Scientist: A phenylalanine on one of the target's strands offers a binder its aromatic ring, near a helix carrying both greasy and charged side chains. The target is a NIPSNAP family protein from Actinomycetes: MITCVVEYVIDPSKIDAFERFGRRWMELVDLHGGTHHGYFLPAEGASDKALALFSFPSLAAYEEYRGLFGTDPGFIEADRIRDESGCVLRHERTFMRPMLPVRPEQ

The starting design is an 81-residue helical minibinder: GLSPEEEVRAYLEEVREKARRMTLEEARAYLKRIKGIAVDLHYSKADSPEEAALKKLYMEGFKEARKIVQRAIEEREAALQ

In silico complex, binder last:
């Protein structure tokens, strides 16, 4: 399993657009074989930092997901939300090995 | 779960299987996709020795994947001559 960690610098005046972008990206990750762990938005401290974490079960699954950029209508729409609003000023991606809690089924 | 090294080995076996079954056109598209991932990985952040080691391991894995697919393309191109 591989985890993608994305650190964003956002325009705080565009937080509503960033939220629309993030909600769409969460749906797309889940639809295309991943598990999105959520977006984490500014609350106390810096007003322009956000974080997203999502995982894929294998490198092959990550490869399939990345292959959709620029061709899948959903990812194209999400890119348009981000690009047209200017809500993301820059981002950095880190790949990490997850160590996630084991949770019993409820 | 799999270690990072095991993940790369499993991934490369899937690449080999796919490359054996692909048409020339499919393999060319696949190579382009793998190249895009390698570029993204090259520019990914690595601030600690552990992150750098993982990044290096995955970069080497995608580099090998590119070689596998490129060989399959070359074999199919040669067969057309």

How should I read the results?

Colleague: Every structure and every change in binding here is predicted, not measured. Each mutant is compared with the parent, meaning the best design so far.

Scientist: What does K45N do, in the binder's loop after helix 2?

Colleague: Computed binding is essentially unchanged, so the parent stays. K45 lies against target E92 and forms salt bridges with target E7 and E92. Asparagine keeps only the backbone-to-backbone hydrogen bond with target R93, which suggests those bridges are dispensable.

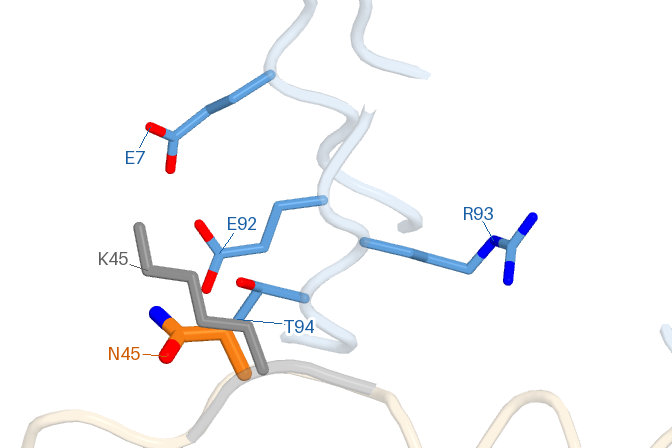
K45N near target E7, E92, R93 and T94, with the old side chain gray, the new one orange and target residues blue. In every panel, a dashed line is a polar contact in that particular model; the description keeps to bonds found in a majority of the models.

Scientist: And L41S, on helix 2?

Colleague: It is inferior by the score. L41 rests on that phenylalanine, target F95, and the serine mutant has no reliable predicted placement. A polar hydroxyl may be a poor neighbor for the ring.

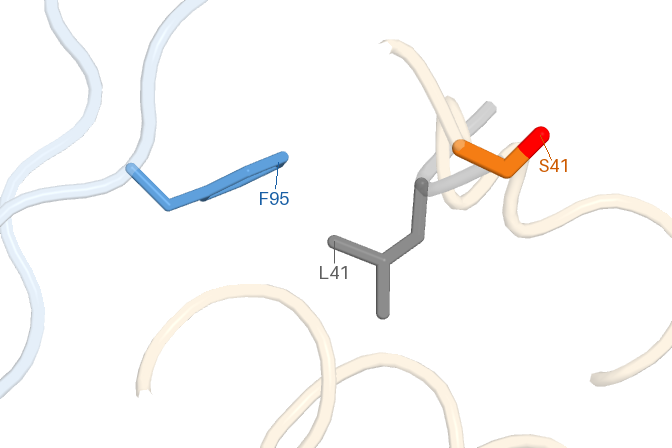
L41S beside target F95, with the mutant laid onto the parent's pose.

Scientist: What about P4D, early in helix 1?

Colleague: The score is about level, and the mutation is not kept. Proline's contact with target R97 becomes a salt bridge. Pairing charges often gains little, because both must give up some of their water.

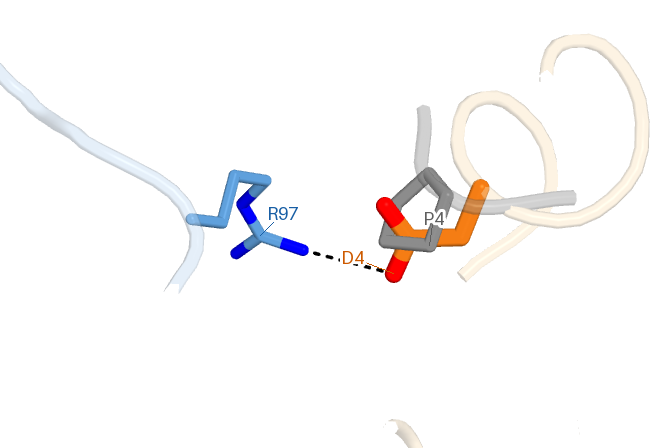
P4D beside target R97.

Scientist: How does K45E fare?

Colleague: Computed binding goes down. The mutant's position is uncertain, but it replaces a positive charge with a negative one near target E7 and E92, so repulsion is a reasonable inference.

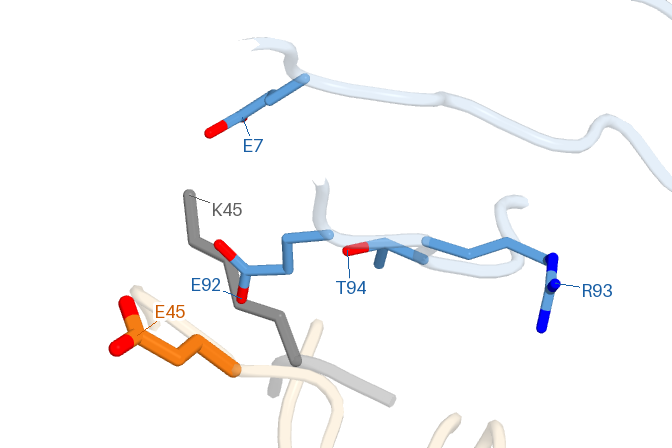
K45E near target E7, E92, R93 and T94.

Scientist: What happens with E51M, on helix 3?

Colleague: That mutant is inferior by the score. E51 leans on target T94, and methionine yields no dependable model of the complex. A greasier side chain is not automatically an improvement, though the contacts don't say why this one loses.

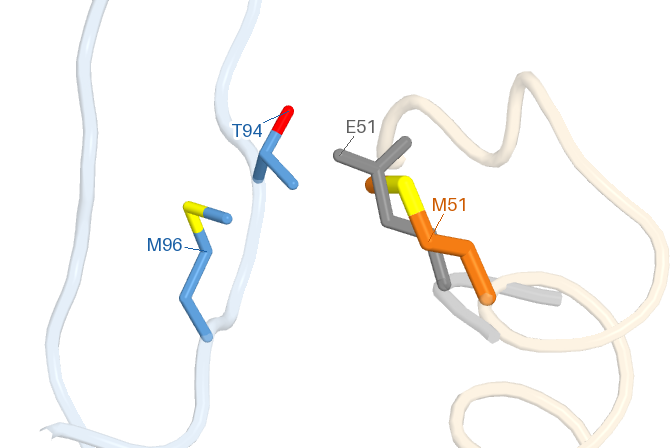
E51M near target T94 and M96.

Scientist: And E7V, on the binder's helix 1?

Colleague: Down goes computed binding. Binder E7 hydrogen-bonds to the backbone of target M1. The mutant cannot be placed with confidence, but valine's side chain has no way to make that bond, which may be the cost.

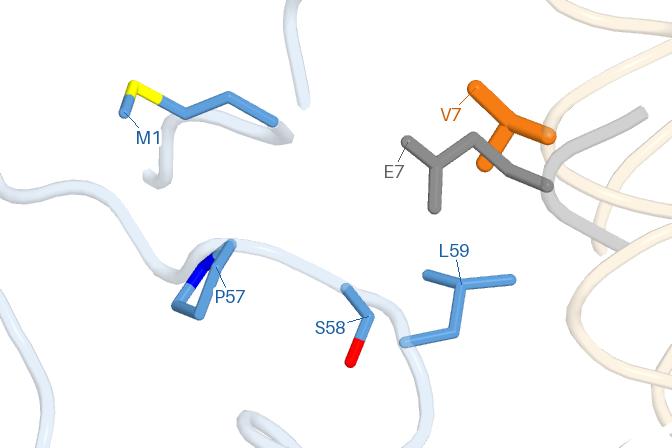
E7V near target M1, P57, S58 and L59.

Scientist: What about E14R/E51A, on helices 1 and 3?

Colleague: The pair is inferior by the score. In the parent, E14 only grazes target A60, while E51 meets target T94. With the new arrangement unresolved and both mutations made together, neither can be singled out.

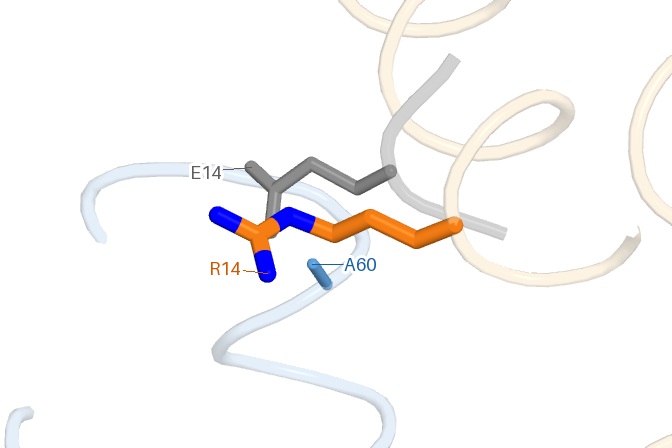
E14R, from E14R/E51A, beside target A60.

Scientist: How about F62R, on helix 3?

Colleague: Computed binding drops sharply. F62 sits against target L59, an aromatic ring on a nonpolar side chain. No trustworthy pose emerges for arginine, whose charge probably suits that greasy spot badly.

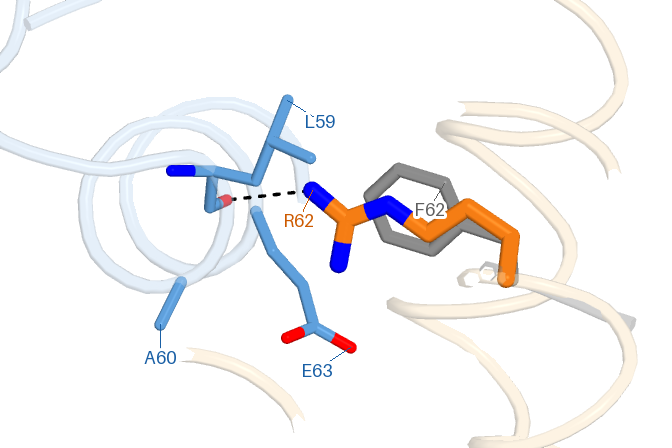
F62R near target L59, A60 and E63.

Scientist: What does K45Q do?

Colleague: It is inferior by the score, and its docking is uncertain. Glutamine cannot form lysine's salt bridges with target E7 and E92, but neither can asparagine, which is tolerated. The contacts don't explain the difference.

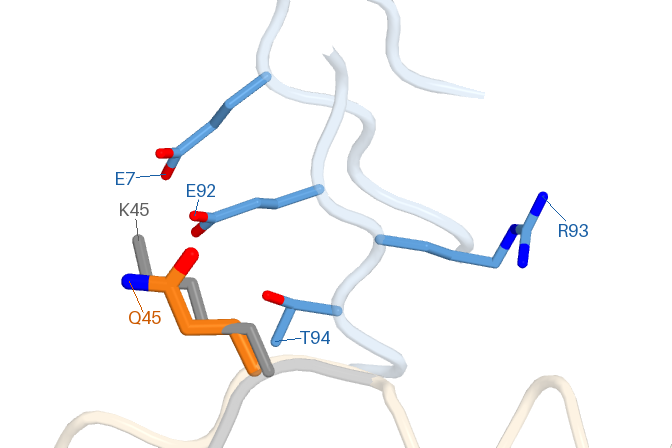
K45Q near target E7, E92, R93 and T94.

Scientist: And I34T/F62M, on helices 2 and 3?

Colleague: Computed binding falls. In the parent, I34 brushes target E63 and F62 covers target L59; the mutant's contacts are unclear. Both replacements are smaller and could loosen packing, but their effects cannot be separated.

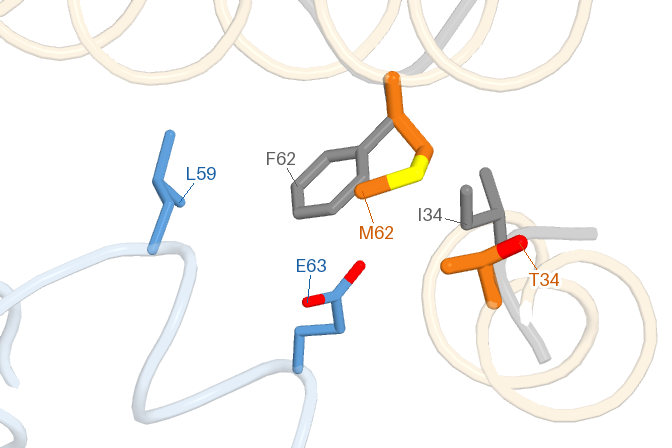
I34T/F62M near target L59 and E63.

Scientist: What comes of L41A?

Colleague: It is superior by the score and becomes the parent. Alanine still touches target F95. Binder V8 now reaches target L59, and binder D40 gains contact with target R66 and a backbone hydrogen bond to target R93. Less bulk may let the helix settle closer. Serine is small too, yet loses, so alanine's nonpolar character or preference for helices probably matters.

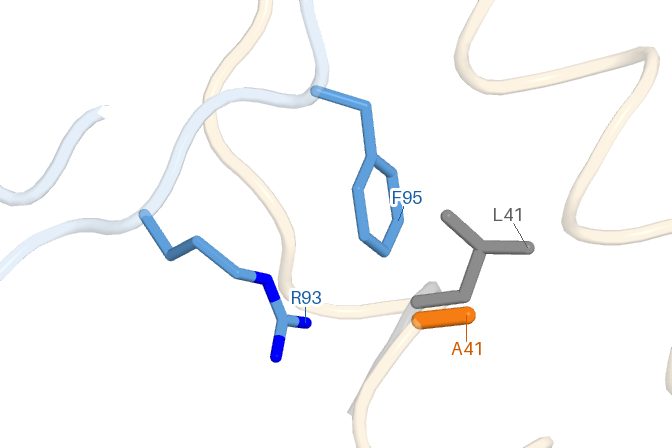
L41A near target R93 and F95.

Scientist: How does E7Q/Y58L do, on helices 1 and 3?

Colleague: Computed binding goes up, and both mutations are carried forward. Q7 keeps the hydrogen bond to the backbone of target M1 and also nestles against that residue. Y58 touches target I2, L59 and F95 in the parent; leucine retains L59 and F95, both good nonpolar partners.

Elsewhere, binder I37 gains target Y62, while binder K18 loses its salt bridge to target E64, A41 leaves target F95, and S44 loses a hydrogen bond to target R93. Neither mutation can take the credit alone.

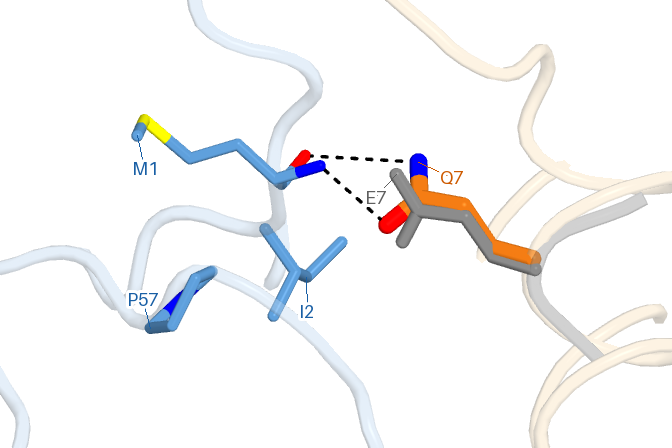
E7Q, from E7Q/Y58L, near target M1, I2 and P57.

Scientist: What about L54F, on helix 3?

Colleague: By the score it is inferior. Leucine and phenylalanine touch the same target residues, I2, F95 and M96, so the contacts don't account for it. Perhaps the larger, rigid ring fits this patch less comfortably.

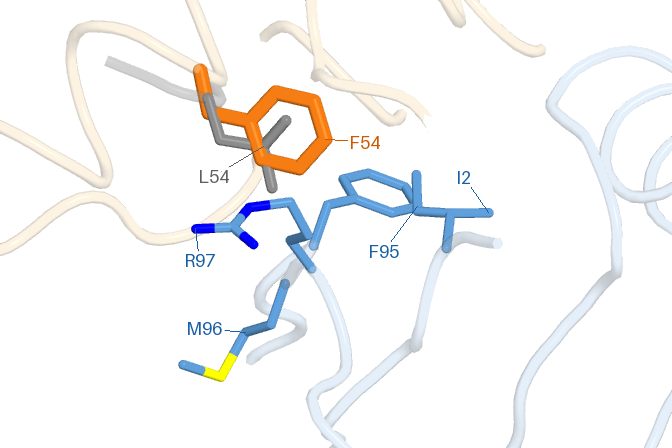
L54F near target I2, F95, M96 and R97.

Scientist: And Q7A?

Colleague: Computed binding goes down. Alanine gives up both the hydrogen bond and the packing with target M1, and merely skims target L59. Binder K45 also loses a backbone hydrogen bond to target T94. Together with valine, this suggests position 7 needs a polar side chain long enough to reach M1.

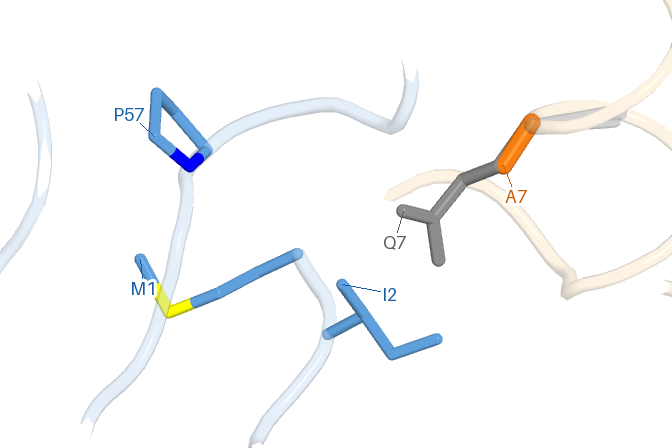
Q7A near target M1, I2 and P57.

Scientist: What does Y30R do, on helix 2?

Colleague: This mutant is superior by the score and takes over as parent. Tyrosine lies against target E63 and hydrogen-bonds to it; arginine keeps the contact and forms a salt bridge. Binder F62 regains target L59, while binder Y11 loses packing against E63 and K18 loses a salt bridge to it. Arginine's long, positive side chain is plausibly the better partner for that glutamate.

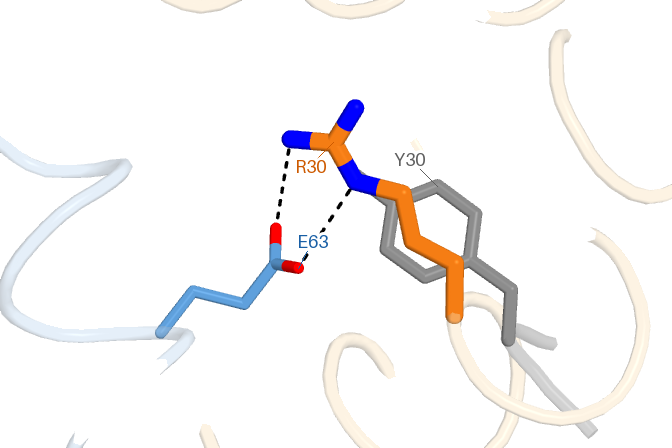
Y30R beside target E63.

Scientist: How does K45E fare in this parent?

Colleague: Computed binding falls steeply. Lysine's salt bridge to target E7, contact with E92 and backbone bond to R93 all go, and glutamate finds no lasting partner. Binder G36 gains a backbone hydrogen bond to target R66, but D40 loses its hydrogen bond to target Y62 and its packing against R66, and S44 leaves target F95. Repulsion may be dislodging this whole stretch.

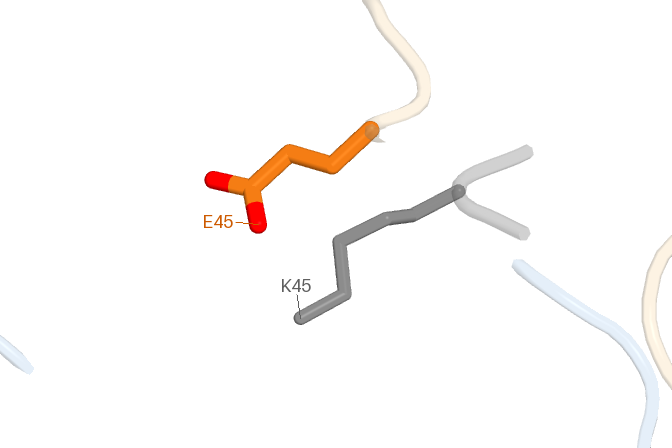
K45E, with the parent laid onto the mutant's pose and no target residue close enough to be drawn.

Scientist: What about I37A, on helix 2?

Colleague: Computed binding rises, making this the parent. Isoleucine touches target Y62, E63 and R66, whereas alanine touches only Y62. However, binder G36 gains a backbone hydrogen bond to R66, and binder D40 comes to rest against Y62. A smaller side chain seems to let its neighbors approach.

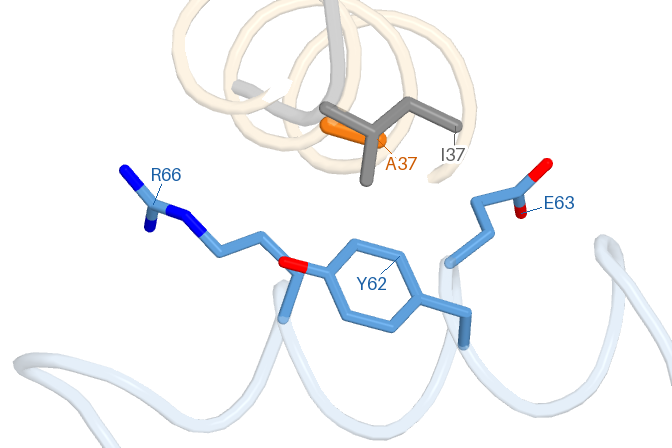
I37A near target Y62, E63 and R66.

Scientist: And A37K?

Colleague: It is far inferior by the score, so alanine stays. A37 sits against target Y62, and the lysine mutant has no reliable placement. A long, positive side chain probably crowds this spot and may repel target R66.

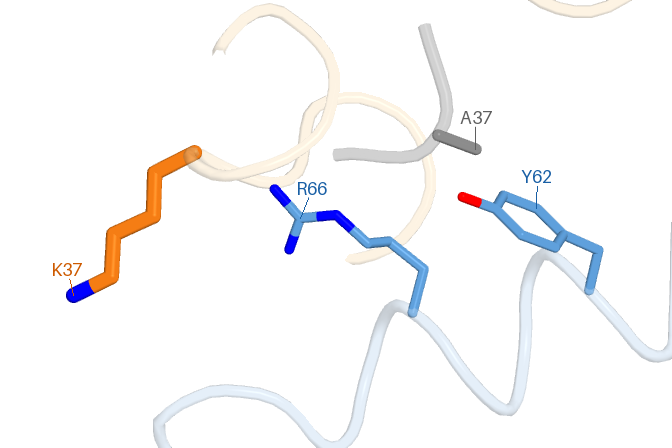
A37K near target Y62 and R66, with the mutant laid onto the parent's pose.

Scientist: Which design comes out best overall?

Colleague: The one carrying E7Q/Y30R/I37A/L41A/Y58L. It is far superior to the start by the score, and its predicted interface is confident. Its sequence is: GLSPEEQVRAYLEEVREKARRMTLEEARARLKRIKGAAVDAHYSKADSPEEAALKKLLMEGFKEARKIVQRAIEEREAALQ

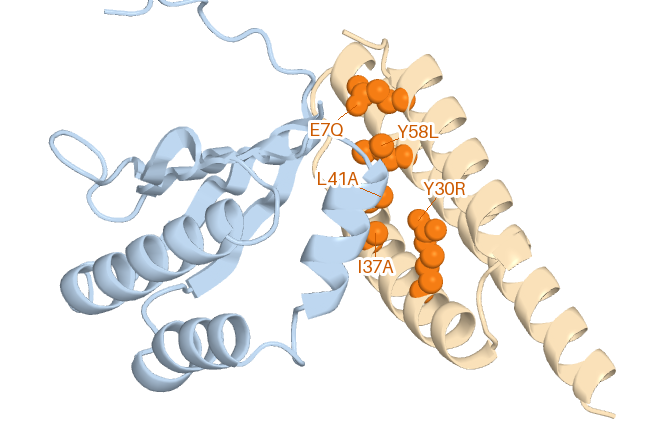
The final complex, with the target pale blue, the binder pale orange and side chains that differ from the start as orange spheres.

Scientist: So what does this target want from a binder?

Colleague: The predictions favor nonpolar cover for target I2, L59, F95 and M96, supplied by binder L54 and L58, with Y11 also against L59. F62 looks worth keeping, although it is not among the final model's contacts. Around that patch, they favor a long polar side chain at binder position 7 for the backbone of target M1, and arginines at 30 and 33 for target E63.

On helix 2, they favor alanine at 37 and 41, on either side of D40. That aspartate is never mutated, but in the final model it forms salt bridges with target R66 and R93, hydrogen-bonds to Y62 and touches F95. Position 45 holds the backbone of target R93, and accepts lysine or, in the starting design, asparagine.

The predictions argue against glutamate or glutamine at 45, valine or alanine at 7, serine at 41, methionine at 51 and phenylalanine at 54. Above all, they disfavor misplaced charges: lysine at 37, arginine at 62 and that glutamate at 45.